Client: The target is a HEPN domain-containing protein from Hyphomicrobiales: MARTGSTKKKDATYISGRLTVARAYLKEARNSNDWADPGDIGNPSISAVKNCAIAYADALTAKYRGEINQGDHSAVVKLLRAALGKELPNRQEANLKALLDQKDEVQYGSRSKTRDDAERALERLEELVTWAEAQLLK

The starting design is a 70-residue minibinder: SELDYAREHIRAAERRLRILLRLRPNASPAYHEARQDAIRRLGEVRDSGLSAAEIRQRKRAILQRLYDAD

How does it sit?

Consultant: The structures and binding changes here all come from computer predictions, not measurements. The binder's first helix follows an acidic stretch of the target, from Glu119 to Glu127. Its third helix meets the target's Asp34 and Trp35 and the following loop, including Asp37 and Pro38. Binder Arg15, Arg16 and Arg60 form salt bridges.

Client: Binder Lys59 rests against target Asp34. Suppose we mutate lysine 59 to arginine. What happens to binding?

Consultant: It likely improves greatly, and this becomes the running best. Arg59 forms a salt bridge with target Asp34 and hydrogen-bonds to its backbone, probably because arginine's broad, charged tip can serve both. Binder His9 also gains contacts with target Asn33 and Ala36.

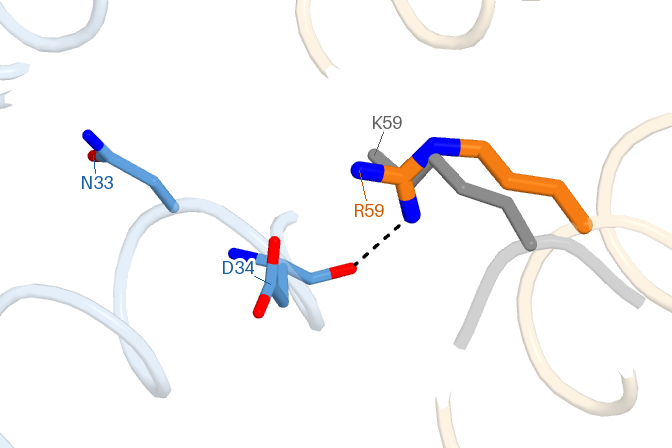
Lysine 59 to arginine, with the old side chain gray, the new one orange, and target Asn33 and Asp34 blue. Dashes in these pictures mark polar contacts in a single prediction; the discussion ignores those that don't recur across predictions.

Client: Binder His9 hydrogen-bonds to target Asn33's backbone, while binder Arg60 holds target Trp35 and Asp37. True or false: histidine 9 to glutamine with arginine 60 to tyrosine costs binding.

Consultant: True, the predicted loss is large, and no reliable pose emerges. Removing polar contacts from both helices may explain it, but the pair doesn't separate their effects.

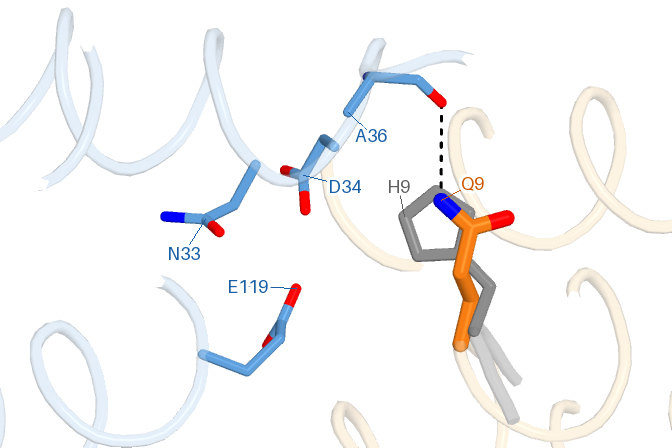
Histidine 9 to glutamine, near target Asn33, Asp34, Ala36 and Glu119.

Client: Binder Tyr5 lies against target Asp37 and Pro38. Where does tyrosine 5 to valine land relative to the running best?

Consultant: Far below it in predicted binding. Val5 makes no lasting contact, and binder His9 loses its partners, although binder Arg60 and Gln64 gain contacts. The short, branched side chain may change how the first helix sits.

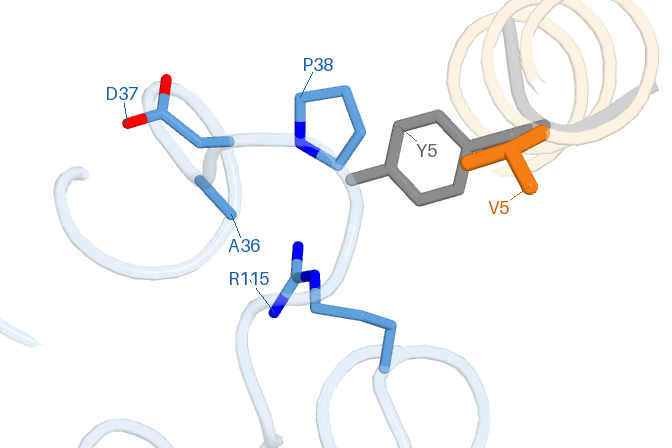
Tyrosine 5 to valine, near target Ala36, Asp37, Pro38 and Arg115.

Client: Binder Leu23 touches target Glu127 and Thr130. Suppose we introduce leucine 23 to arginine?

Consultant: Binding probably weakens sharply, and the binder can't be placed with confidence. A nearby glutamate makes arginine look attractive, but this spot may need compact, nonpolar packing more than another charge.

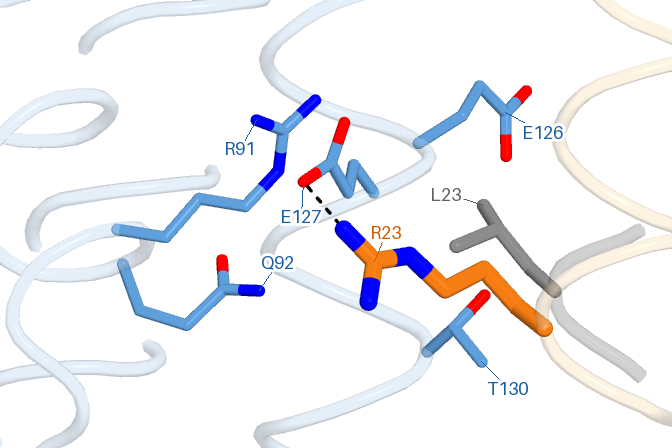
Leucine 23 to arginine, near target Arg91, Glu126, Glu127 and Thr130.

Client: Binder His9 leans on target Ala36 as well as bonding to Asn33. True or false: histidine 9 to leucine costs binding.

Consultant: True, much of the predicted binding goes, and the pose is uncertain. Leucine offers similar bulk but no side-chain hydrogen bond, which suggests that filling the space isn't enough.

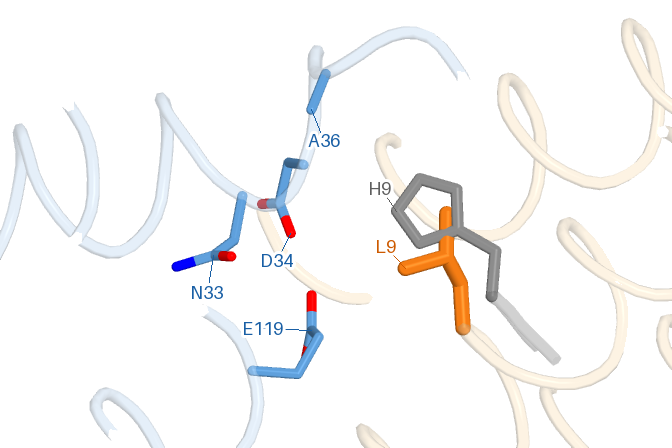
Histidine 9 to leucine, near target Asn33, Asp34, Ala36 and Glu119.

Client: Binder Arg59 grips target Asp34 by side chain and backbone. Where does arginine 59 to asparagine land?

Consultant: Far below the running best, as modelled. Asn59 has no stable contact, and binder Tyr67 trades its packing against target Asp34 for Arg30. Asparagine lacks the charge and is probably too short to reach.

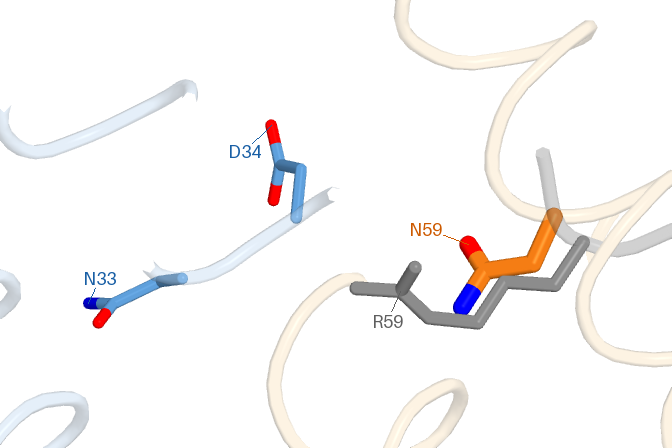
Arginine 59 to asparagine, near target Asn33 and Asp34.

Client: Binder Leu20 sits against target Glu126. Suppose we make it leucine 20 to valine?

Consultant: Binding is expected to fall steeply, with no dependable pose. Both residues are nonpolar, but valine is shorter and less comfortable in a helix, so reach or helix stability may suffer.

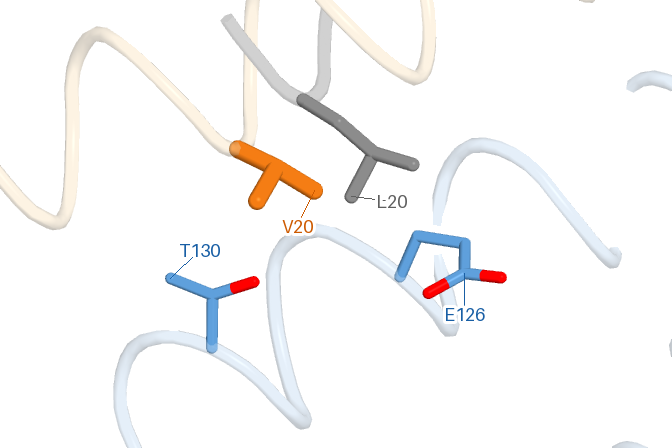
Leucine 20 to valine, near target Glu126 and Thr130.

Client: Binder Arg16 bridges target Asp34 and Glu119, and binder Arg60 pairs with target Asp37. True or false: arginine 16 to glutamine with arginine 60 to glutamine costs binding.

Consultant: True, the computed loss is large and the placement unresolved. Glutamine can hydrogen-bond but is neutral, so the missing salt bridges are a plausible cause.

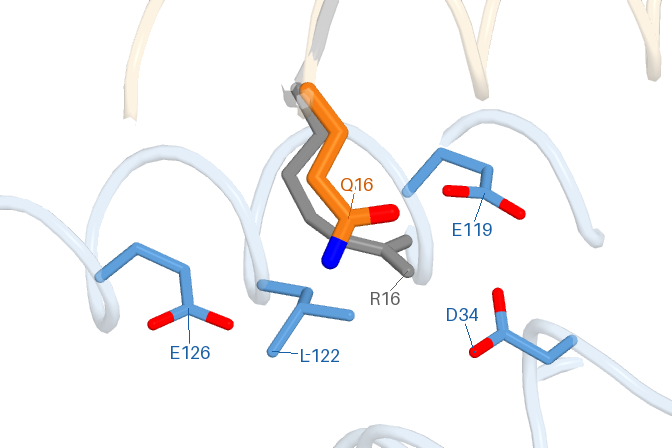
Arginine 16 to glutamine, overlaid on the earlier design's pose, with target Asp34, Glu119, Leu122 and Glu126.

Client: Where does histidine 9 to alanine land, given that ring's contacts with target Asn33 and Ala36?

Consultant: Far below the running best in the predictions, without a trustworthy pose. Together with leucine, this suggests that histidine's shape and hydrogen bonding both suit the site.

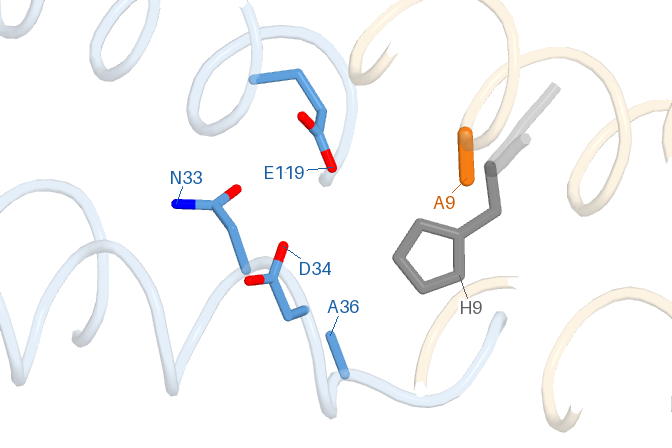
Histidine 9 to alanine, near target Asn33, Asp34, Ala36 and Glu119.

Client: Besides its salt bridges, binder Arg16 presses against target Leu122 and Glu126. Suppose we introduce arginine 16 to tyrosine?

Consultant: Binding likely drops a long way, and no clear arrangement emerges. A ring could supply packing, but presumably can't replace a positive charge between the target's Asp34 and Glu119.

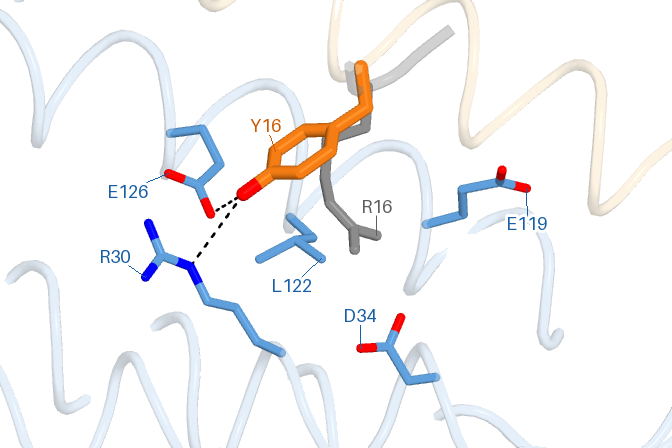
Arginine 16 to tyrosine, near target Arg30, Asp34, Glu119, Leu122 and Glu126.

Client: Binder Ala12 touches target Glu119, and binder Arg59 holds target Asp34. True or false: alanine 12 to serine with arginine 59 to histidine costs binding.

Consultant: True, predicted binding is plainly weaker. Ser12 adds a hydrogen bond to target Glu119, but His59 makes no consistent contact. Losing arginine's reach and charge probably outweighs anything serine offers.

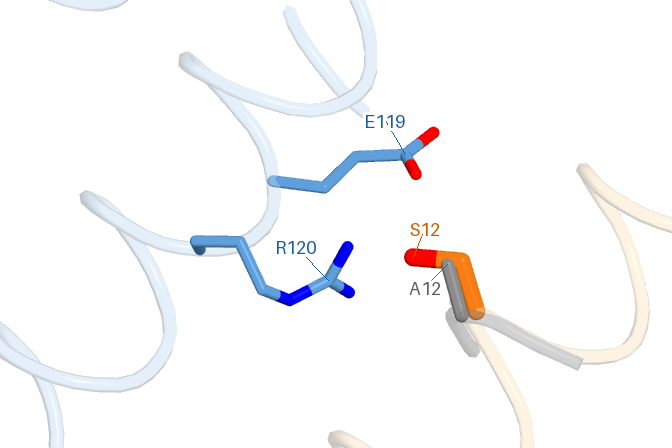
Alanine 12 to serine, near target Glu119 and Arg120.

Client: Binder Arg24, in a loop, hydrogen-bonds to target Thr130 and sits near the like-charged target Arg30. Binder Arg56 touches target Pro38. Where does arginine 24 to lysine with arginine 56 to methionine land?

Consultant: Far below the running best, by prediction, with no settled pose to explain why. Lysine may miss the hydrogen bond, and methionine removes a charge near target Asp37. Either could matter.

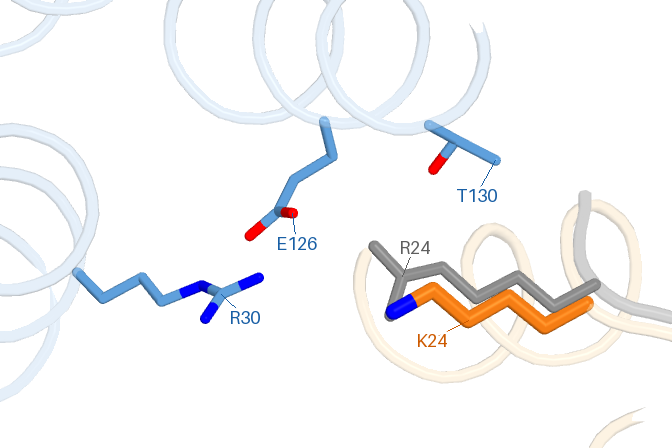
Arginine 24 to lysine, near target Arg30, Glu126 and Thr130.

Client: Binder Arg60 lies on target Trp35, bonds to its backbone and pairs with Asp37. Suppose the only mutation is arginine 60 to valine?

Consultant: Binding probably weakens greatly, and the pose becomes unreliable. Valine's side chain can make neither polar interaction and likely falls short of the tryptophan.

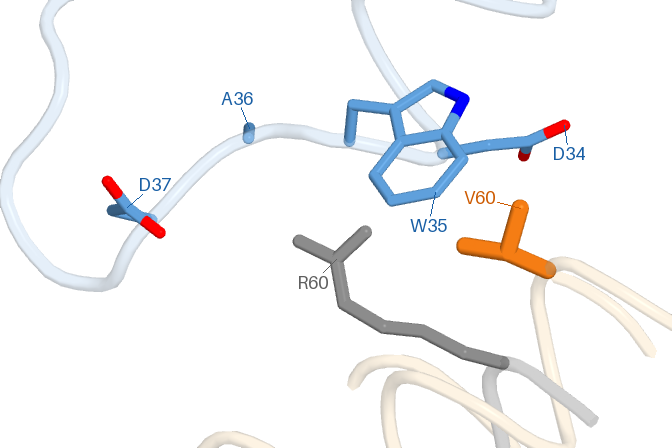
Arginine 60 to valine, near target Asp34, Trp35, Ala36 and Asp37.

Client: Binder Tyr5 covers target Asp37 and Pro38, and binder Ile19 meets target Glu123. True or false: tyrosine 5 to glutamate with isoleucine 19 to leucine costs binding.

Consultant: False; it gains predicted binding, and both mutations join Arg59 in the running best. Glu5 only grazes target Pro38 and Gly39, while Leu19 keeps the Glu123 contact. Binder Arg15 gains a salt bridge to target Asp116, and Arg59 swaps its bridge with target Asp34 for a hydrogen bond to Asn33's backbone. Leucine and glutamate both suit helices, which may help, but neither can be credited alone.

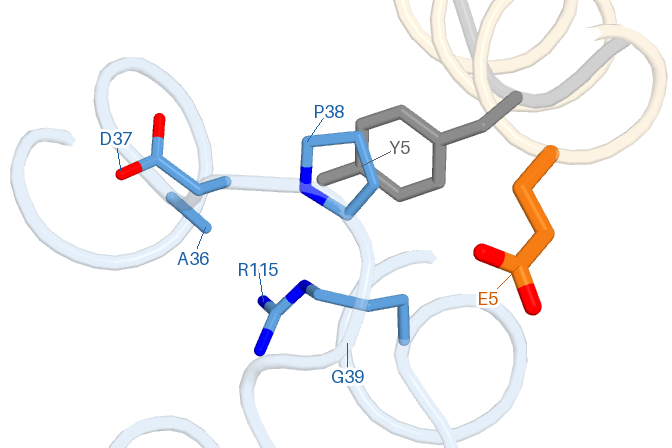
Tyrosine 5 to glutamate, near target Asp37, Pro38, Gly39 and Arg115.

Client: In this design, binder Arg16 still bridges target Asp34 and Glu119 and touches Leu122. Where does arginine 16 to glutamine land on its own?

Consultant: Far below the new running best in computed binding, with no convincing placement. As with tyrosine here, the likely problem is losing a charge that ties both target patches to the binder.

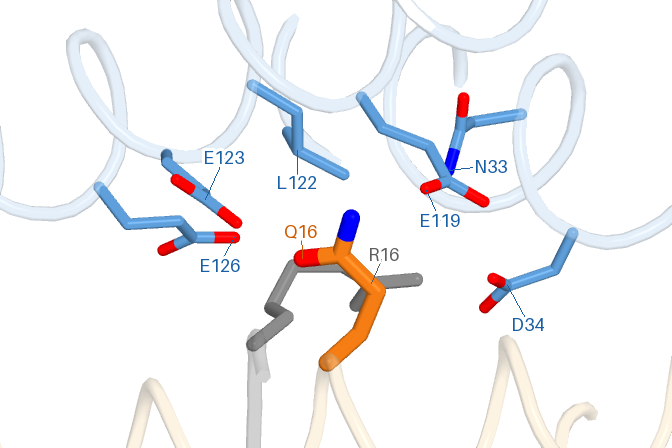
Arginine 16 to glutamine, near target Asp34, Glu119, Leu122 and Glu126.

Client: Binder Ala30, in the second helix, has no regular target contact, while binder Arg60 still holds target Trp35 and Asp37. Suppose we combine alanine 30 to glutamate with arginine 60 to tyrosine?

Consultant: Binding is expected to weaken greatly. Glu30 also stays out of contact. Tyr60 rests on target Trp35 but loses the backbone hydrogen bond and salt bridge, suggesting that packing alone is insufficient, though Glu30 could contribute indirectly.

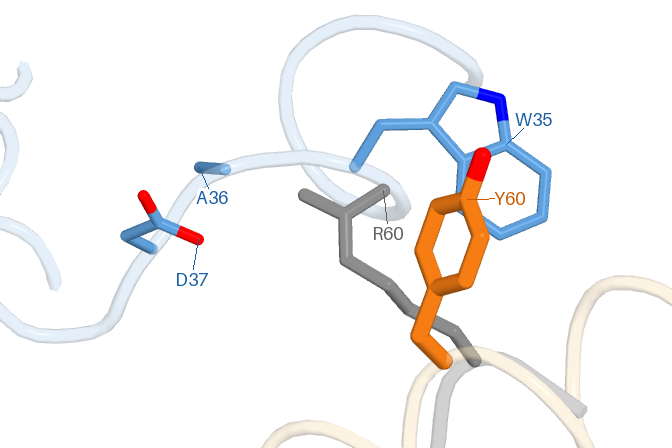
Arginine 60 to tyrosine, near target Trp35, Ala36 and Asp37.

Client: Which design is best overall?

Consultant: The one carrying lysine 59 to arginine, tyrosine 5 to glutamate and isoleucine 19 to leucine. Its interface is confidently modelled, and its predicted binding is far better than the starting design's.

Its sequence is: SELDEAREHIRAAERRLRLLLRLRPNASPAYHEARQDAIRRLGEVRDSGLSAAEIRQRRRAILQRLYDAD

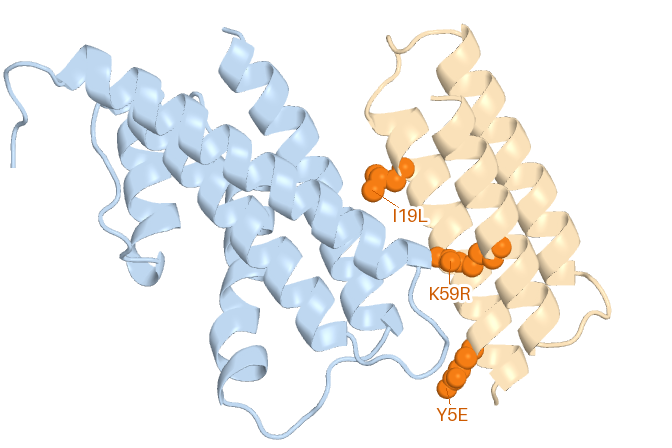
The final complex, with the target pale blue, the binder pale orange, and side chains that differ from the start as orange spheres.

Client: So what does this target want from a binder?

Consultant: The predictions favor arginines at binder positions 16, 59 and 60. Arg16 links target Asp34 and Glu119, Arg59 bonds to the backbone of target Asn33 and Asp34, and Arg60 engages target Trp35 and Asp37. Charge alone seems insufficient, since lysine at 59 fares much worse.

They also favor leucines at binder positions 20 and 23, against target Glu126 and Glu127. Binder His9 is worth keeping, although its contacts don't persist in the final model. Position 5 is less clear: valine fares badly, yet glutamate is accepted alongside Leu19, so a ring isn't essential.

The predictions argue against neutralizing those three arginines, shortening Leu20, or putting arginine at 23 just because an acidic target residue is nearby.